Interviewer: What is the target?

Designer: Dihydroneopterin aldolase from Silvanigrellales, an enzyme of folate synthesis. Every structure and binding outcome here is computed, not measured.

Interviewer: The target's sequence is MSAFPHNNKLLKKQEFCWIHITDLRVFLYLGANQYEEKIGQNLRLDVSLKIQLNDTNDKLENTVDYSYVCEYITEKIKELNKIKLLEFLAEQLLNSIGSKFPKIAAARIAIEKGYVPLHNFTGKIKIEAEKEFY

The starting design, an 89-residue minibinder, is GDEDEDEDEDEDEDEVVNPSVEEIAEIFEELFAGEPDAASLRREAKKNPALRRYANSMYAGMPDAEASAQLVKSAKAHIEILEELRRQQ

Co-folded model of the target and the binder:
Amino acid sequence: MSAFPHNNKLLKKQEFCWIHITDLRVFLYLGANQYEEKIGQNLRLDVSLKIQLNDTNDKLENTVDYSYVCEYITEKIKELNKIKLLEFLAEQLLNSIGSKFPKIAAARIAIEKGYVPLHNFTGKIKIEAEKEFY
Amino acid sequence: GDEDEDEDEDEDEDEVVNPSVEEIAEIFEELFAGEPDAASLRREAKKNPALRRYANSMYAGMPDAEASAQLVKSAKAHIEILEELRRQQ
Repeated sequence: MSAFPHNNKLLKKQEFCWIHITDLRVFLYLGANQYEEKIGQNLRLDVSLKIQLNDTNDKLENTVDYSYVCEYITEKIKELNKIKLLEFLAEQLLNSIGSKFPKIAAARIAIEKGYVPLHNFTGKIKIEAEKEFY
Repeated sequence: GDEDEDEDEDEDEDEVVNPSVEEIAEIFEELFAGEPDAASLRREAKKNPALRRYANSMYAGMPDAEASAQLVKSAKAHIEILEELRRQQ
């Protein structure tokens, strides 16, 4: 610990919590082929946000408003076009979250397709990506 | 009609696999000699598990009016795609 016992104002440990936003549904025209471009896709997003918790003092301005994050993601997706790959979508969203919300220390995004048009396929296609923000 | 009961259930283990592009397109083609419409699609979705699964997967979380409009657009696009595929044989 510190070599300065007179000062009780020690450097505070960074305290974190996780906010999990589950089952955020978005619809967009995403894909590498004509079918996906014409038909569109429903995606299920699970978003996990690692939030710095220091000195919130029960004030909204000192934390992250998760309702606003949901709105931001939804509106950001409307701005994105010509996206072909789910992993690229995840990268774009992670970068946008980190730029918009400086109090978020890290984020994880899982993206699952709502419908997979492969014959005899009973499974799901899901990607997961994460990023730490410095 | 008979009973107008909507069963709002999550995925069932006994459900048939997701329909392929061709399977959905054939359903739409069989339904419509002319212009697809929302009422016919809603009625068929109540009777056809494959179409119901498709619509629920594609438009989950969407307001009913918007989902119906998107389903009509999907029907038109699928029929066009099927016709293009047949011309390329």

Where does it sit?

Designer: Across a target loop running from Gly114 to Lys124, a helix bearing Tyr35, Lys38 and Ile39, and strands bearing Arg25, Phe27 and Asn42. The binder meets them with the stretch around its Asn18, its third and fourth helices, and the loop between those two. Each variant is built on, and compared with, the incumbent, the best design so far.

Interviewer: Any binding benefit from Y59R?

Designer: None. It's a predicted liability. Binder Tyr59, in helix 3, packs against target Phe27, while the arginine variant has no reliable placement. A flexible, charged side chain probably suits that aromatic neighbour less well.

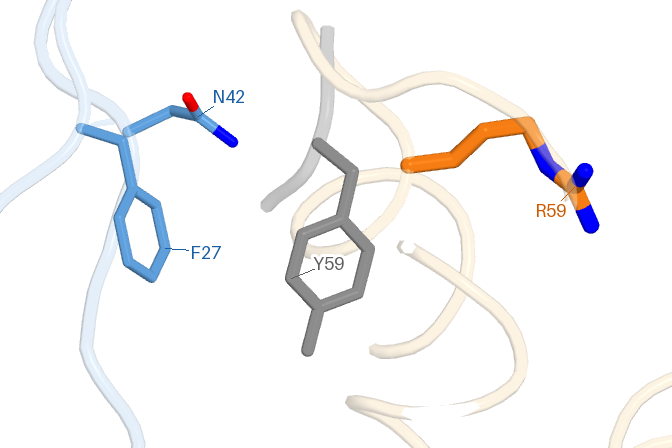
Y59R near target Phe27 and Asn42, with the old side chain gray, the new one orange and target residues blue. In every panel, a dashed line is a polar contact in that particular model; the text follows the consensus of the predictions, so the two can differ.

Interviewer: Would N18L+Y54L bind weaker than the incumbent, or stronger?

Designer: Weaker, the prediction says. Binder Asn18 and Tyr54 both lean on target Tyr115, and with the leucines the docking becomes uncertain. Either the lost amide or the lost ring could matter.

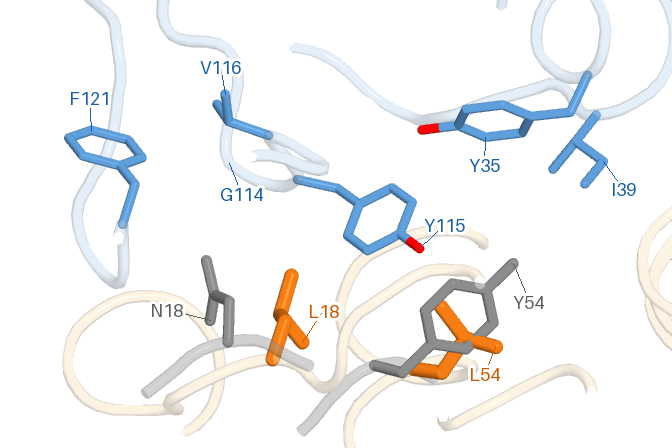
N18L+Y54L with target Tyr115 and its neighbours.

Interviewer: Characterise the effect of S57P+A60Q.

Designer: Very unfavourable: predicted binding suffers badly. Binder Ser57 hydrogen-bonds to target Gly114's backbone, and Ala60's backbone to target Asn42. The variant finds no convincing fit. Proline may distort helix 3, or glutamine crowd the following loop.

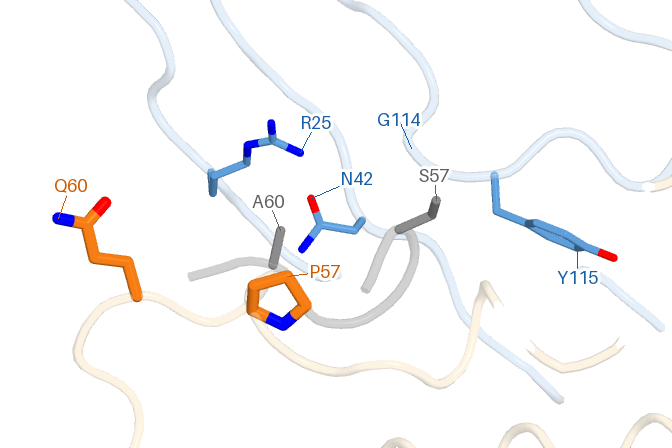
S57P+A60Q laid onto the earlier design's pose, near target Arg25, Asn42, Gly114 and Tyr115.

Interviewer: Does S57T+H78D improve complementarity?

Designer: No, modelled binding worsens sharply, leaving no trustworthy pose. Binder His78, in helix 4, rests on target Tyr35 and Ile39. Aspartate may dislike that largely nonpolar patch, though branched Thr57 could also be responsible.

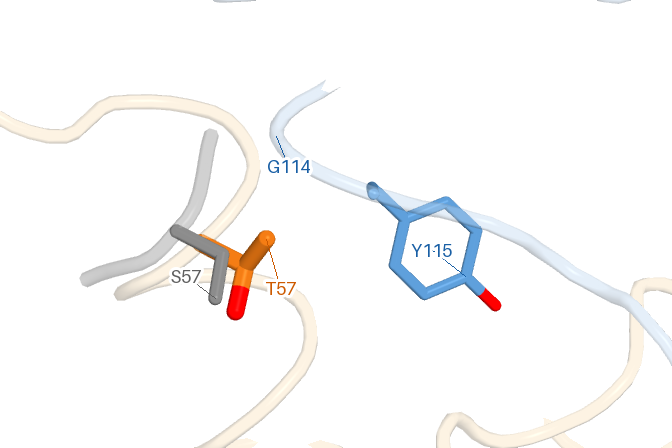
S57T beside target Gly114 and Tyr115.

Interviewer: Does S74A+E84A do anything to binding?

Designer: Not really, it's predicted neutral. These helix 4 positions only graze target Ile39 and Gln34, and Ala84 loses steady contact. Some polar links elsewhere vanish without apparent cost.

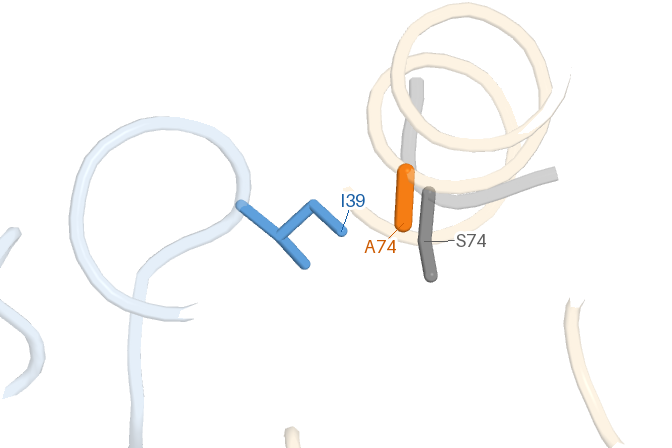
S74A beside target Ile39.

Interviewer: Does E11Q bind more tightly than the incumbent?

Designer: No, about as tightly in the model. Position 11, in the binder's acidic tail, makes no lasting contact either way. Binder His78 slips off target Tyr35, seemingly harmlessly.

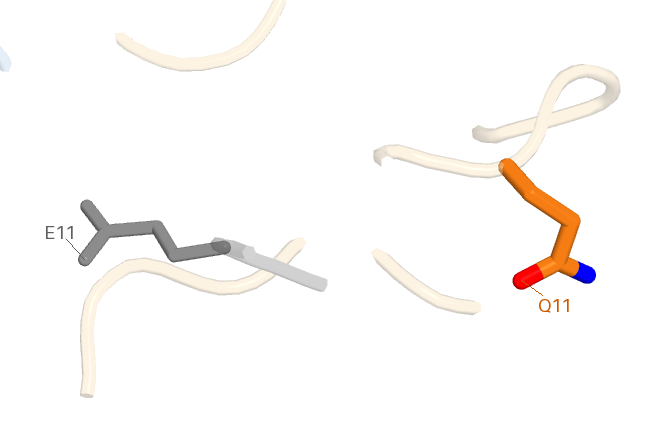
E11Q, with the old binder laid onto the new pose and no target residue close enough to draw.

Interviewer: Is there any benefit from P19L?

Designer: Yes, a large predicted benefit, and it becomes the incumbent. Position 19 keeps its backbone hydrogen bond to target Tyr115 but stops packing there. Binder Asn18 gains backbone pairing with target Asn120 and packs against Phe121, while binder Glu23 hydrogen-bonds to target His119. Removing proline's ring probably lets the two loops settle together.

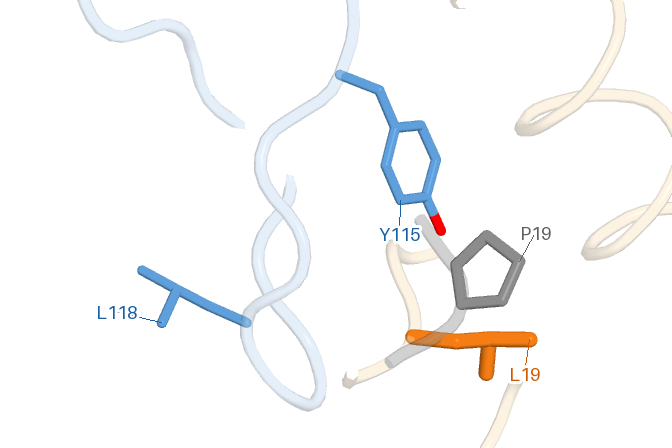
P19L near target Tyr115 and Leu118.

Interviewer: Would E23F+E84R bind weaker or stronger?

Designer: Much weaker, by prediction. In the binder's first helix, Phe23 gives up glutamate's hydrogen bond and packing with target His119. Arg84 also brings positive charge close to target Lys38. Both plausibly hurt.

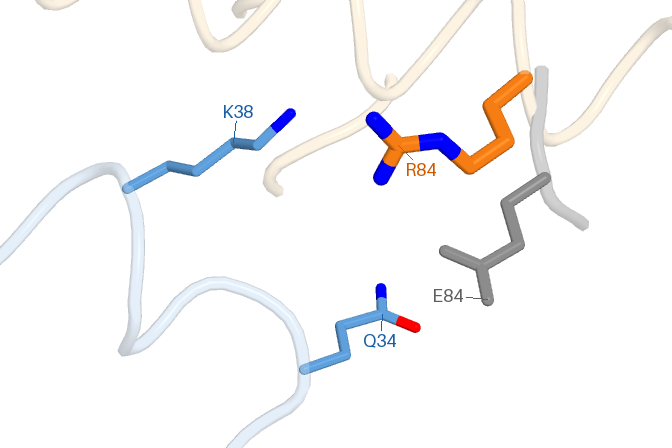
E84R near target Gln34 and Lys38.

Interviewer: How would you characterise L19I+M62Y?

Designer: Strongly unfavourable for computed binding, with no dependable placement. Binder Leu19's backbone bonds to target Tyr115, and loop residue Met62 lies against target Phe27. Isoleucine's branching might restrict the backbone, or tyrosine might be too bulky.

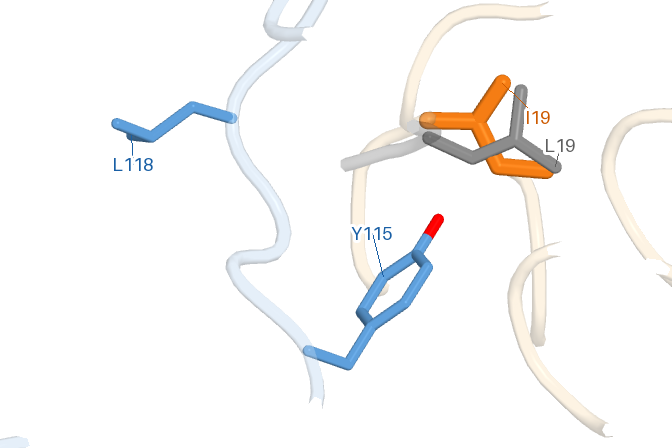
L19I near target Tyr115 and Leu118.

Interviewer: Does V17P+Q70K improve the fit?

Designer: Yes, predicted binding improves, and both carry forward. Binder position 17 still touches target Asn120 and Thr122, and position 70 still touches Phe27, so the contacts don't explain it. Proline might stiffen the loop, or lysine favour the aromatic ring.

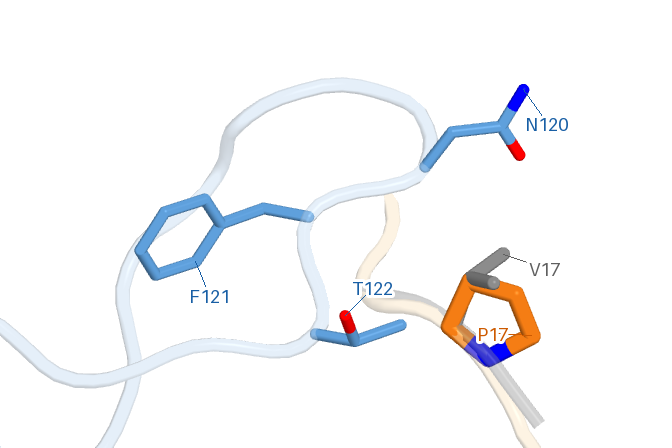
V17P near target Asn120, Phe121 and Thr122.

Interviewer: Does S57G do anything at all?

Designer: Not really, the model finds it neutral, so serine stays. Binder Ser57 packs against target Tyr115, whereas glycine merely brushes it, Gly114 and Asn42. That side chain appears dispensable.

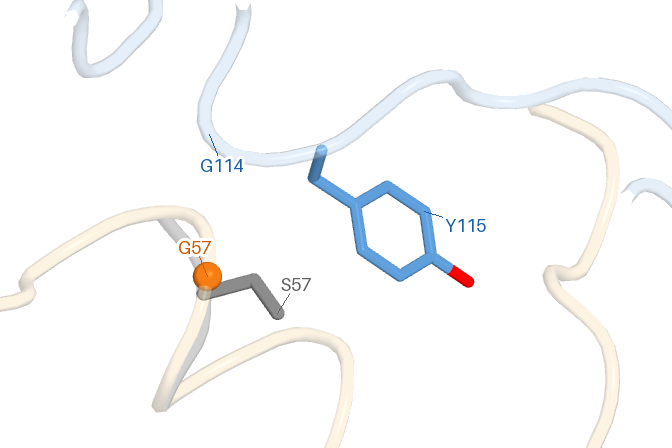
S57G beside target Gly114 and Tyr115.

Interviewer: Does S20T+A60L bind more tightly?

Designer: No, less tightly, as modelled. Binder Thr20 keeps serine's contact with target His119, but binder Glu23 stops packing there. Leu60 still meets target Arg25 yet loses the backbone hydrogen bond to Asn42. Extra bulk at either position may displace the binder.

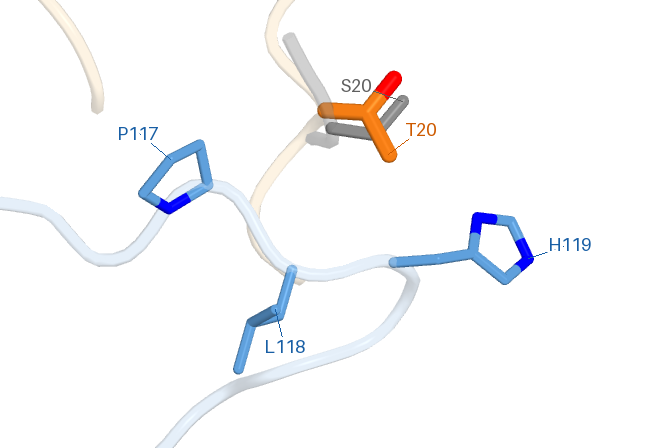
S20T near target Pro117, Leu118 and His119.

Interviewer: Any benefit from N18W?

Designer: None, it's a computed liability. Binder Asn18 hydrogen-bonds to the backbones of target Val116, Asn120 and Phe121. Tryptophan trades those bonds for packing on Val116 and a bond to Gly123's backbone, and binder Glu23 loses its bond to His119. The large ring seems to push the loops out of register.

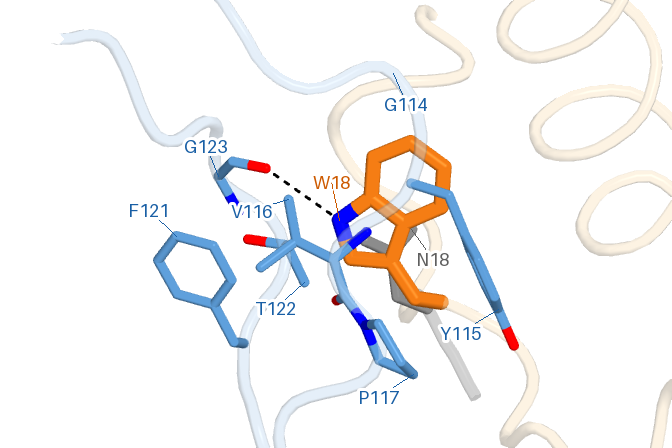
N18W among target Tyr115, Val116, Phe121 and Gly123.

Interviewer: Would N18Y+V21E be weaker or stronger?

Designer: Probably neither; the predictions are roughly equal. Binder Tyr18 packs against target Tyr115, Val116 and Phe121 while preserving the backbone pairing with Asn120 and Phe121, which may matter more than the side chain. Binder Glu21 touches target Tyr35 and Pro117, as valine does.

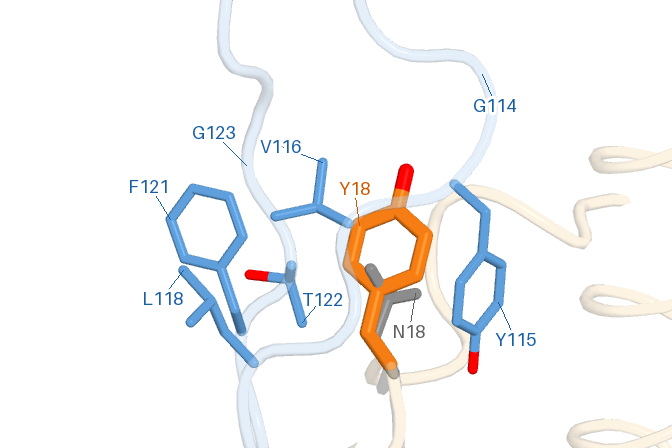
N18Y among target Tyr115, Val116 and Phe121.

Interviewer: Characterise the effect of V21N+S57G.

Designer: Favourable: predicted binding improves, giving a new incumbent. Binder Asn21 keeps valine's partners, target Tyr35 and Pro117, while Gly57 only skims Tyr115. Binder Ala77 shifts from target Lys38 to Ile39. Since S57G alone is neutral, Asn21 or the combination seems responsible, though the contacts offer no clear reason.

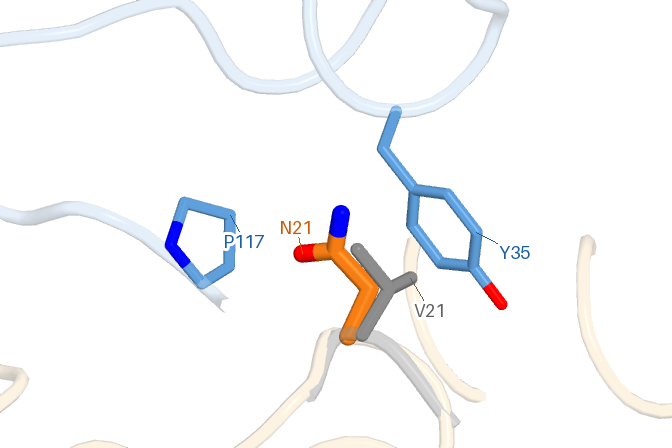
V21N beside target Tyr35 and Pro117.

Interviewer: Does H78F improve complementarity?

Designer: No, modelled binding is essentially unchanged, so histidine stays. Either binder ring lies against target Tyr35 and Ile39, suggesting that shape counts more here than hydrogen bonding.

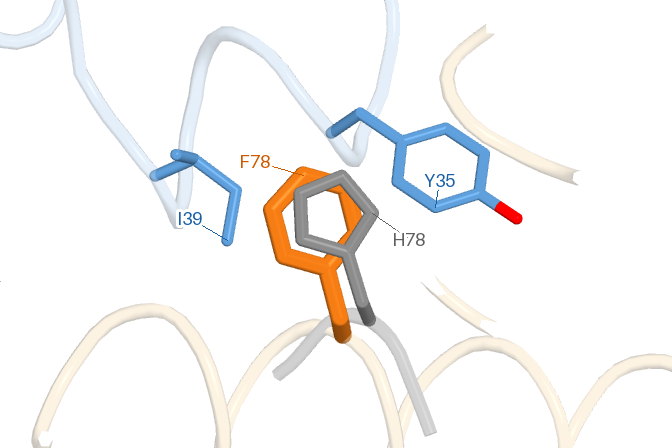
H78F beside target Tyr35 and Ile39.

Interviewer: Does L19P do anything to binding?

Designer: Yes, it's predicted to weaken it. Binder Pro19 keeps the backbone bond to target Tyr115 and regains packing there, but loses the backbone pairing Leu19 now makes with target Leu118. Proline has no amide hydrogen to donate, a likely explanation.

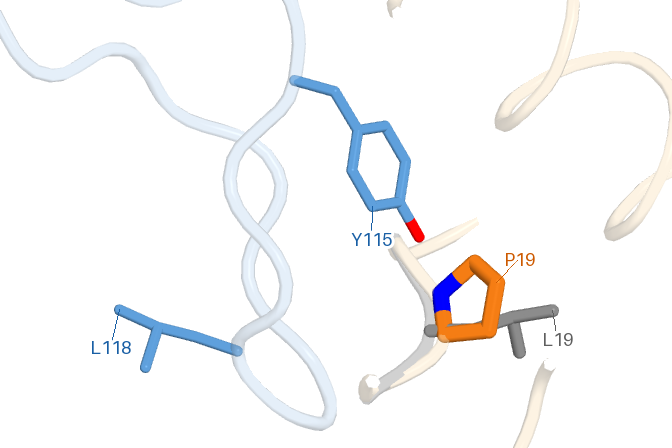
L19P near target Tyr115 and Leu118.

Interviewer: Does E80G bind more tightly than the incumbent?

Designer: No, about as tightly, by prediction, so glutamate stays. Glycine removes binder Glu80's salt bridge with target Lys38. Such bridges often contribute little when water competes for the charges.

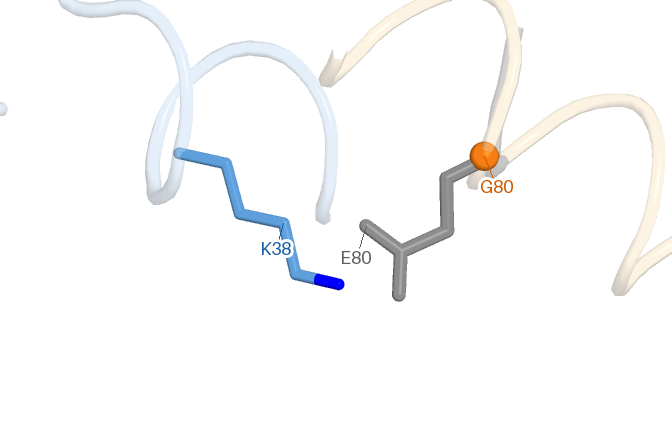
E80G beside target Lys38.

Interviewer: Any benefit from Y59F+L85S?

Designer: None, it's a predicted liability. Binder Phe59 still meets target Phe27, while Ser85 loses leucine's faint contact with target Gln34 and Tyr35. The missing hydroxyl or a less stable helix 4 could be the cause; the contacts don't settle it.

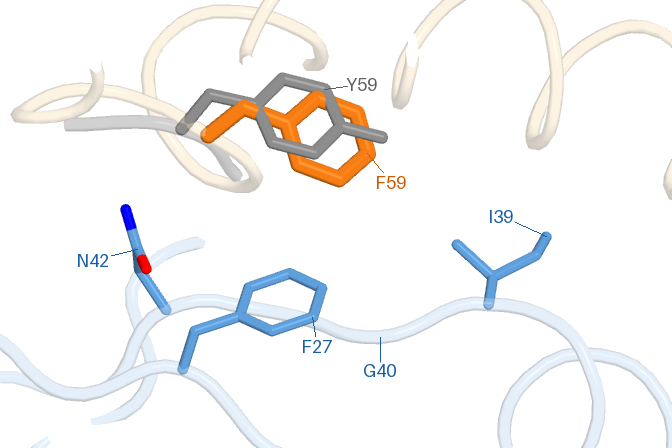
Y59F near target Phe27, Ile39, Gly40 and Asn42.

Interviewer: Which design is best overall?

Designer: The one carrying V17P+P19L+V21N+S57G+Q70K. Its predicted binding is far better than the starting design's, and its interface is confidently modelled. Its sequence is GDEDEDEDEDEDEDEVPNLSNEEIAEIFEELFAGEPDAASLRREAKKNPALRRYANGMYAGMPDAEASAKLVKSAKAHIEILEELRRQQ

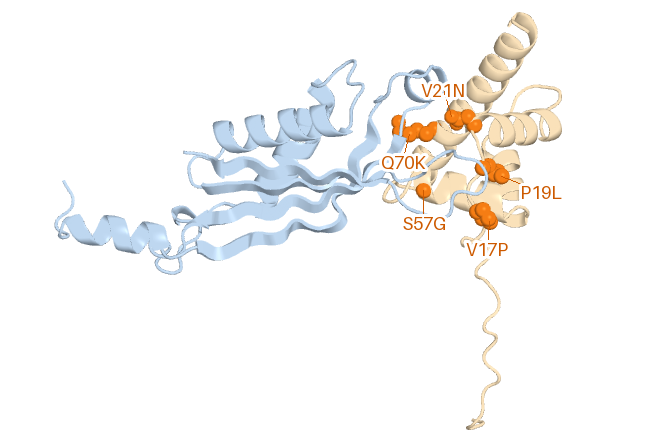
The final complex, with the target pale blue, the binder pale orange and side chains differing from the start as orange spheres.

Interviewer: What does this target want from a binder?

Designer: Above all, the predictions favour a loop that pairs backbone to backbone with target Leu118, Asn120 and Phe121. That means leucine rather than proline at binder position 19, and asparagine, or possibly tyrosine, rather than tryptophan at 18. Nearby, binder Glu23 offers a polar partner for target His119.

They also favour covering the target's aromatic rings: binder Tyr54 and Met58 on Tyr115; Tyr59, Met62 and Lys70 on Phe27; and Asn21, Ile81 and a ring at 78 on Tyr35. Pro17, Lys70 and Asn21 come from paired changes, so their individual worth is uncertain. Binder position 57 needs no side chain, and the salt bridge from 80 looks optional.

Arginine at binder position 59 is disfavoured. On the less certain evidence of paired changes, so are bulk at 60, aspartate at 78 and positive charge near target Lys38.